# Tuning a nanobody against a Deinococcus DUF3006 protein

The target is a DUF3006 domain-containing protein from Deinococcus.

Target sequence: MRDGQERWTVDGIEDGPQGRLARVERGDGLTFDVPLSVLPPGTREGDLLAVQEGPDGVTLHLLPAETHARRVAAQRELDALNGAAPDTEGEITL

Starting nanobody: QVQLVESGGGLVQAGGSLRLSCAASGSISRILAMGWYRQAPGKERELVAAIPASGRTTYADSVKGRFTISRDNAKNTVYLQMNSLKPEDTAVYYCNFFQLSRGPGSPGAEDYWGKGTPVTVSS

In silico complex, binder last:
Amino acid sequence: MRDGQERWTVDGIEDGPQGRLARVERGDGLTFDVPLSVLPPGTREGDLLAVQEGPDGVTLHLLPAETHARRVAAQRELDALNGAAPDTEGEITL
Amino acid sequence: QVQLVESGGGLVQAGGSLRLSCAASGSISRILAMGWYRQAPGKERELVAAIPASGRTTYADSVKGRFTISRDNAKNTVYLQMNSLKPEDTAVYYCNFFQLSRGPGSPGAEDYWGKGTPVTVSS
């Protein structure tokens, strides 16, 4: 777990009966839908959101640097597996 | 357990202004966003404005520049200032609170709706 601050991942965005909906995954693995208008402007699929609960409600912030770093790290791991390992089926260590 | 009461609707001439209020009572916690929707006869309900706890507001294109959403957290109240009203703004206006469900393992999120306040804009 990262330093105790909760993160949500935006798993997908799709059309719903009241407009566009975002599916979010909480840090505990639970997924649910929220209207896209509830999320910070510019939220896209794959984004990480910092979750901060306070007396005035639940504040969400985009984490674009962390999202980018996560994507870069994931791509490097994939590239290393594809480039460094022999073509061995079913053998993946992550 | 949460009740929402809208007020401030009524009849107004085109070009006029109204301010809608929505006060929440009951056990309010973990609010993600507050907002206003409207539904004209024979039409689907549409988002008018939303104000999440993070503060960045969202407006429907048809109301940008004329409507302003705001909130008073101490009173658990959300407002909609409606200026330069047009007959096309005629609708029943509903407030909406969207909050997280309690605790881990809960269904996630839930929303509450007011009963609506009618707004009629005469030409």

Every structure and every change in binding described here is a prediction, and none has been measured.

## The loops along the target's strands

Step 1 is S54L/G108P. In the nanobody, Ser54 of CDR2 grazes target Thr59 and Leu60, while Gly108 of CDR3 brushes target Phe32. The variant is predicted to bind worse than the starting design, which remains the current lead. It cannot be placed reliably on the target, so there are no new contacts to explain the loss.

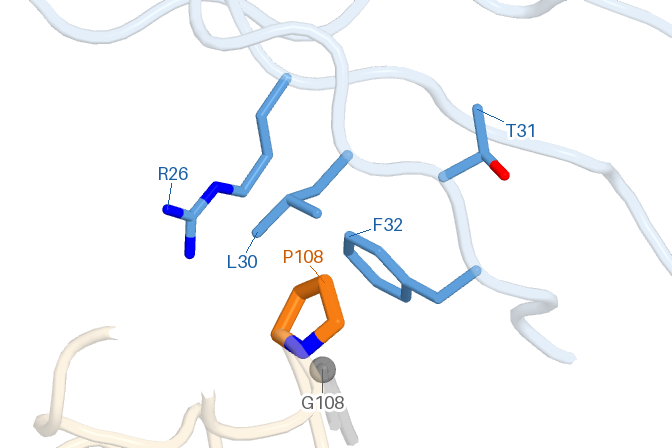
G108P, with the old residue in gray, the new one in orange, and target Arg26, Leu30, Thr31 and Phe32 in blue. These views use one predicted model apiece and draw its polar contacts as dashes; the discussion ignores those that don't recur across predictions.

Step 2, S54Y/F98L/G108I, changes the same two positions plus CDR3's Phe98, which rests on target Val34, Pro35 and Val38. Computed binding goes down, and the modelled complex is uncertain. Two small residues become bulky, so crowding is possible, but the three effects cannot be separated.

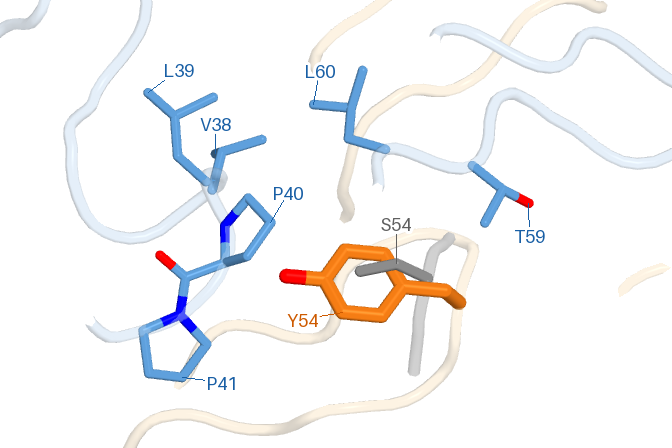
S54Y with target Val38, Pro41, Thr59 and Leu60.

Step 3 is I31P/R56Y/G108K. Ile31 in CDR1 shares a main-chain hydrogen bond with target Val58, Arg56 in CDR2 lies against target Pro41, and Gly108 borders target Phe32. The result is far inferior by the score, with no dependable binding geometry. Proline lacks an amide hydrogen and restricts the backbone, which might disturb the pairing with Val58.

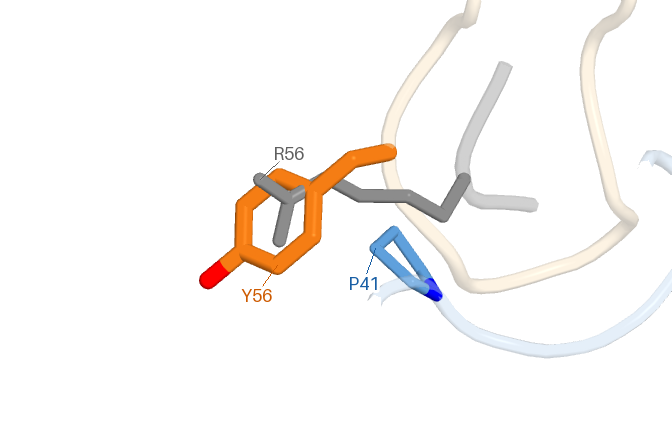
R56Y and target Pro41.

Step 4, I31V/G108V, puts valine both at the position bonded to target Val58 and at the glycine beside target Phe32. Computed binding falls steeply, and no convincing complex emerges. Every variant so far replaces Gly108, so CDR3 may need glycine's size or backbone freedom there, though that substitution never comes alone.

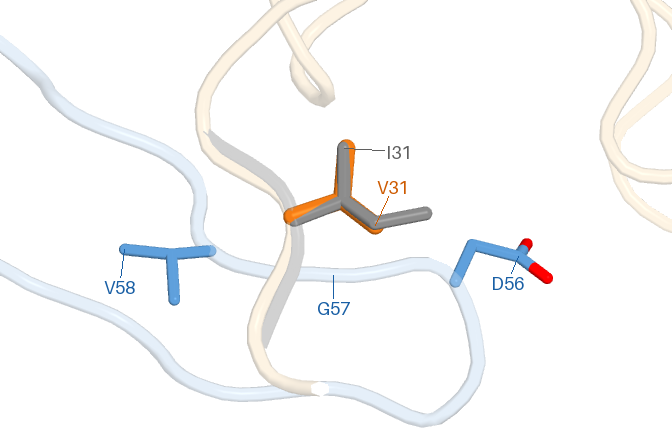
I31V with target Asp56, Gly57 and Val58.

In step 5, A33T/F98G, CDR1's Ala33 starts out just reaching target Val38, while Phe98 covers the target's Val34, Pro35 and Val38. This pair is predicted to bind much worse, and its placement is unclear. Removing the whole side chain at 98 probably leaves that hydrophobic patch uncovered, although the threonine could also contribute.

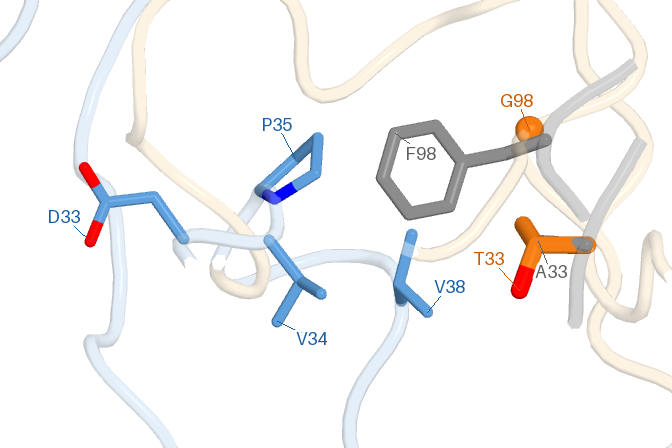
A33T/F98G laid onto the current lead's pose, with target Asp33, Val34, Pro35 and Val38.

## The CDR3 tip and the contacts near target Gly57 and Val58

Step 6, G105L/P107N, replaces two CDR3 residues that skim target Leu30, with Pro107 also near target Phe32. Computed binding is essentially unchanged, and the substitutions are not kept. Leu105 finds no lasting partner and Asn107 only brushes target Thr31 and Phe32, suggesting that these side chains matter little.

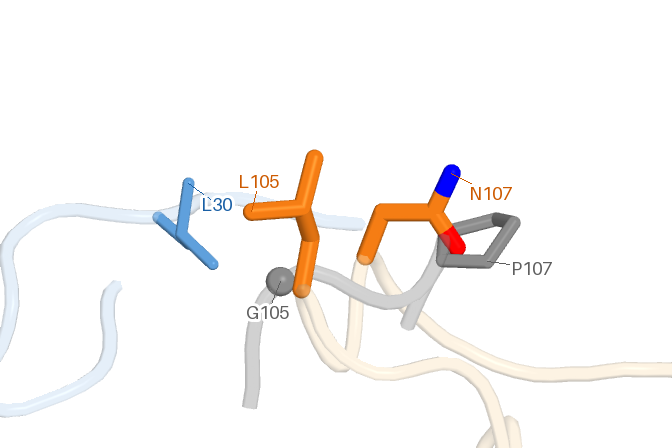
G105L/P107N with target Leu30.

Step 7 is I31W/L100N. Ile31 supplies the backbone bond to target Val58, and CDR3's Leu100 sits against target Trp8, Phe32 and Val58. By the score, the variant is far inferior, and it yields no trustworthy pose. Tryptophan may be too large beside the target strand, or asparagine may suit its surroundings poorly; this step cannot say which.

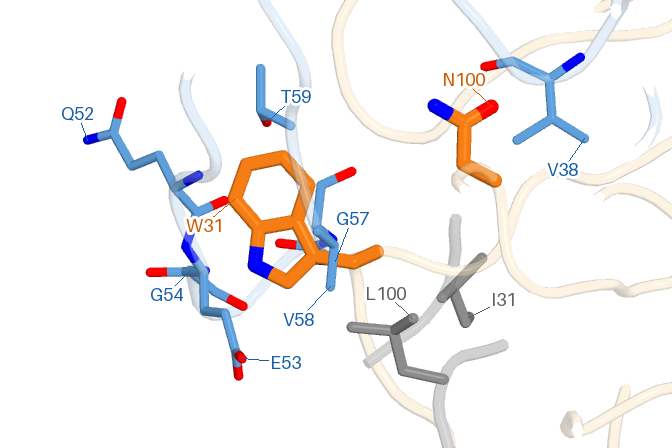
I31W/L100N laid onto the current lead's pose, with target Val38, Glu53, Gly57 and Val58.

Step 8 makes P107V alone, at the proline lightly touching target Leu30 and Phe32. Predicted binding stays level, so the current lead stands. Val107 keeps only a glancing contact with Phe32, as expected of a tolerant position at the rim.

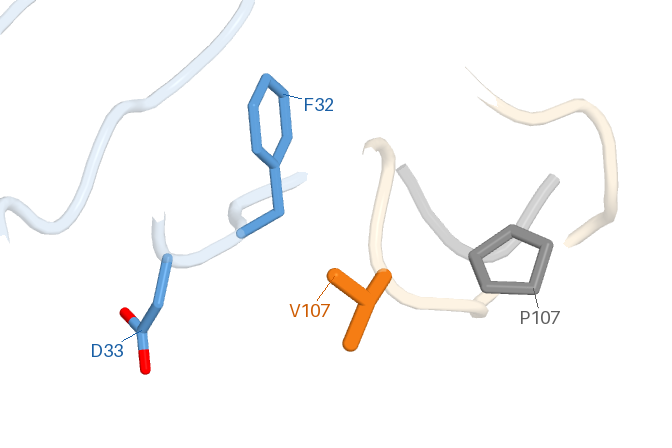
P107V with target Phe32 and Asp33.

Step 9, P104T, changes a CDR3 proline with no regular target contact. The variant scores about the same and is set aside. Thr104 has no steady partner either, which probably explains the indifference.

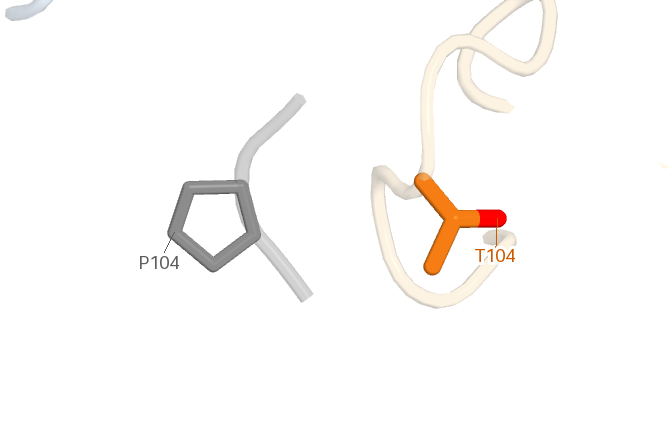
P104T, with the old binder laid onto the new pose and no target residue close enough to draw.

Step 10 is A50N/A53W/G108V. In CDR2, Ala50 grazes target Ser37 and Ala53 fits against target Gly57; Gly108 again borders target Phe32. The variant is predicted to bind worse, with no clear docking arrangement. A close alanine-to-glycine fit may leave little room for tryptophan, but the loss of Gly108 is also a suspect.

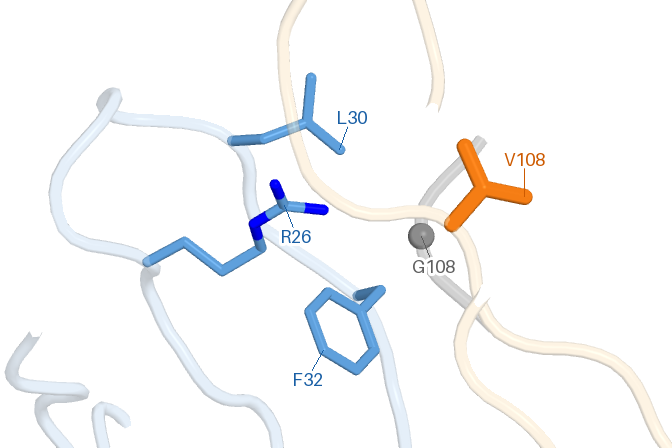
G108V laid onto the current lead's pose, with target Arg26, Leu30 and Phe32.

## The CDR3 base and the target's glutamates

Step 11 is R30G/F98Y/S101R. CDR1's Arg30 forms a salt bridge with target Glu53, Phe98 covers the hydrophobic patch, and Ser101 has no stable contact. Computed binding hardly moves, so the starting design is still the current lead.

Gly30 merely brushes target Val58, Tyr98 rests only on target Pro35, and Arg101 just reaches target Arg26. Binder Ala53 also leaves target Gly57. In exchange, binder Pro52 and Ser54 settle against target Val38 and Leu60 respectively, and binder Arg102 gains a salt bridge to target Glu6. The gains and losses plausibly cancel.

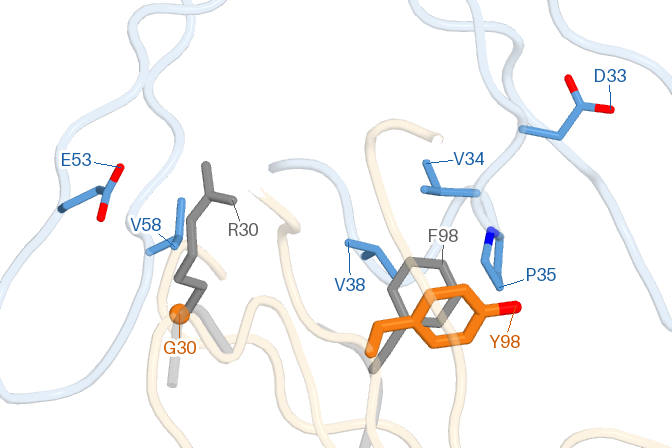
R30G and F98Y with target Val34, Pro35, Val38, Glu53 and Val58.

Step 12 is F98L alone, replacing the ring that lies across target Val34, Pro35 and Val38. It is predicted to bind better and becomes the current lead. Leu98 packs against just Val38, so added contacts do not explain the gain; a smaller aliphatic side chain may simply fit more comfortably. This suggests that the loss in step 2 involved S54Y, G108I or both.

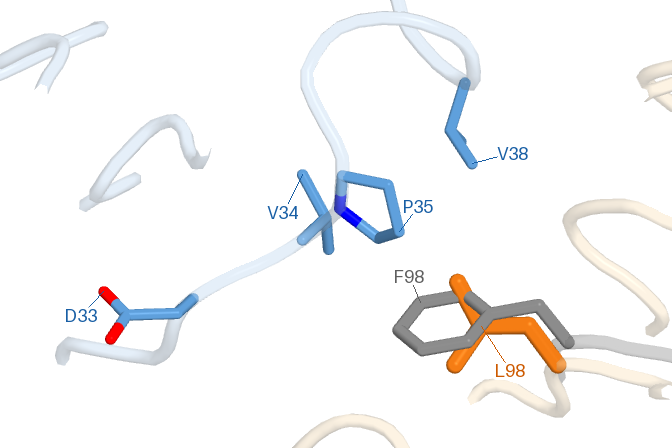
F98L with target Asp33, Val34, Pro35 and Val38.

Step 13 adds L100S/S101H. In the current lead, Leu100 contacts target Trp8 and Val58, while Ser101 remains unengaged. Computed binding goes up sharply, and both substitutions are carried forward.

Ser100 only skims target Glu6, Trp8 and Val58, while the backbone of His101 hydrogen-bonds to target Arg26. Binder Arg30 gains a salt bridge to target Glu6 and packing against Val58, and binder Arg102 now leans on Glu6. Shrinking residue 100 may make room for these arginines, but neither substitution can be credited separately. It also makes the loss of leucine alone an unlikely explanation for step 7.

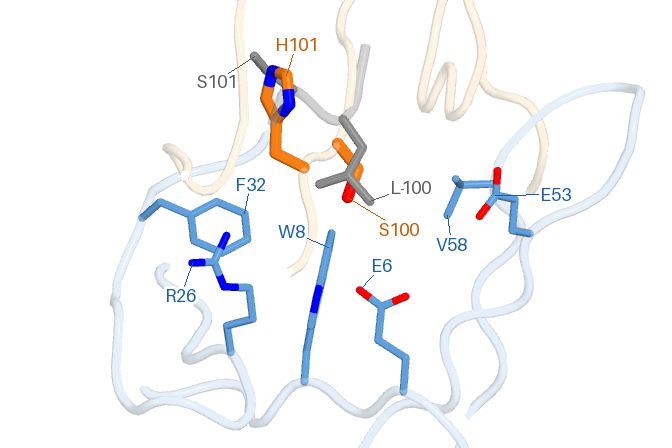
L100S/S101H with target Glu6, Trp8, Arg26 and Val58.

Step 14 is R30L/R56T/G103N. Arg30 now bridges target Glu6 and Glu53. Arg56 lies on target Pro41 and shares a backbone bond with target Ser37, and Gly103's backbone bonds to target Arg26. The variant is far inferior by the score and is dropped.

Leu30 contacts target Trp8, Glu53 and Val58 but cannot form salt bridges. Thr56 keeps the Ser37 bond while losing Pro41, and Asn103 only grazes target Leu30. The nanobody shifts, gaining contacts with target Val34, Asp56 and Leu60, but its Ile31 and Leu32 lose their hold on target Val58 and its Ala53 leaves target Gly57. The new packing apparently cannot replace the lost polar anchors.

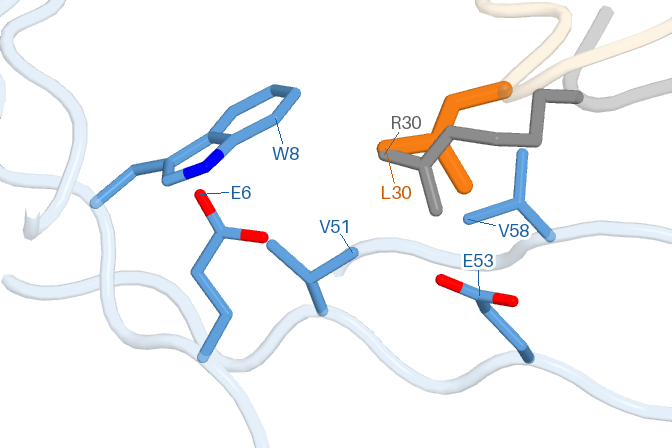
R30L with target Glu6, Trp8, Val51, Glu53 and Val58.

## Around target Phe32 and Val38

Step 15, A109E, changes the CDR3 alanine that sits against target Phe32. Computed binding drops a long way, so alanine stays. No reliable complex is available to inspect, but a longer, charged side chain is probably hard to bury against that aromatic ring.

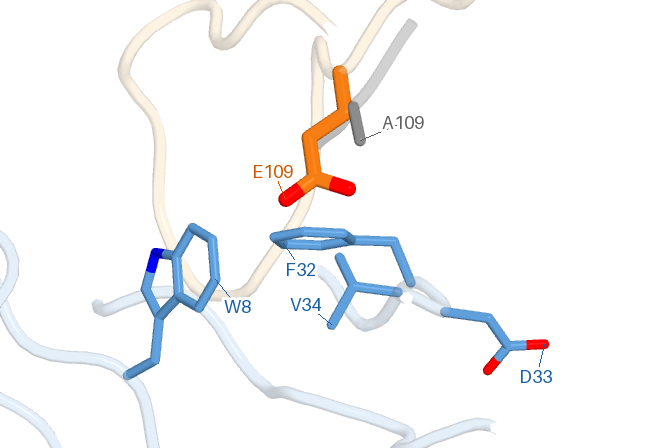
A109E laid onto the current lead's pose, with target Trp8, Phe32, Asp33 and Val34.

Step 16 is I31M/A50P/P52V. Ile31 holds the backbone bond to target Val58, Ala50 now has no consistent contact, and CDR2's Pro52 rests on target Val38. The combination is superior by the score and becomes the current lead.

Met31 preserves the backbone bond, Pro50 brushes target Ser37 and Val38, and Val52 stays on Val38. New packing joins binder Leu32 to target Leu60, binder Ala33 to target Val38, and framework Glu44 to target Pro17. The nanobody seems to seat more snugly overall, though the responsible substitution is unknown.

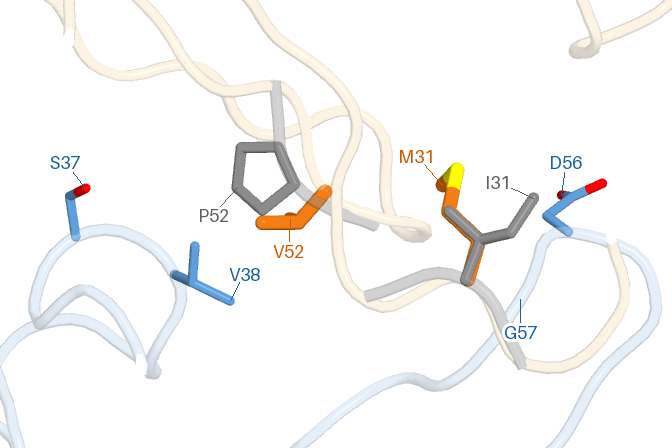
I31M and P52V with target Ser37, Val38, Asp56 and Gly57.

## The whole interface

The best design carries I31M/A50P/P52V/F98L/L100S/S101H and is predicted to bind far better than the start, with a confidently modelled interface.

Final nanobody: QVQLVESGGGLVQAGGSLRLSCAASGSISRMLAMGWYRQAPGKERELVAPIVASGRTTYADSVKGRFTISRDNAKNTVYLQMNSLKPEDTAVYYCNFLQSHRGPGSPGAEDYWGKGTPVTVSS

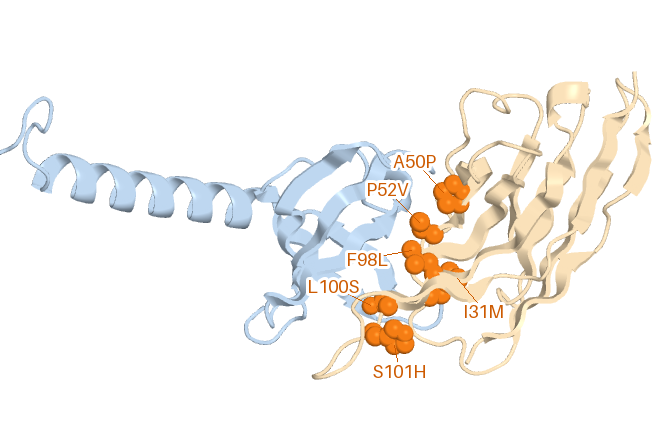
The final complex, with the target in pale blue, the binder in pale orange, and side chains that differ from the start as orange spheres.

The predictions favor modest aliphatic side chains over the target's Val34 and Val38, supplied by binder Ala33, Val52 and Leu98. Leucine at 98 is the only gain traced to a single substitution. They also favor keeping binder residue 31 backbone-bonded to target Val58, as isoleucine and methionine allow, with the neighboring Leu32 against target Trp8, Val58 and Leu60.

Polar contacts complete the modelled interface. Binder Arg30 pairs with target Glu6 and Glu53, and binder Arg102 with Glu6. Binder Arg56 hydrogen-bonds to the target backbone from Ser37 to Leu39. With a small serine at 100 and histidine at 101, CDR3 holds target Arg26 mainly through its backbone, and the side chains tried at 104, 105 and 107 make little difference.

The clearest thing to avoid is glutamate in place of the small, nonpolar Ala109 facing target Phe32. Replacing binder Gly108, putting tryptophan at 53, reducing 98 to glycine and giving up Arg56 all accompany predicted losses too, but only alongside other substitutions, so those warnings are less certain.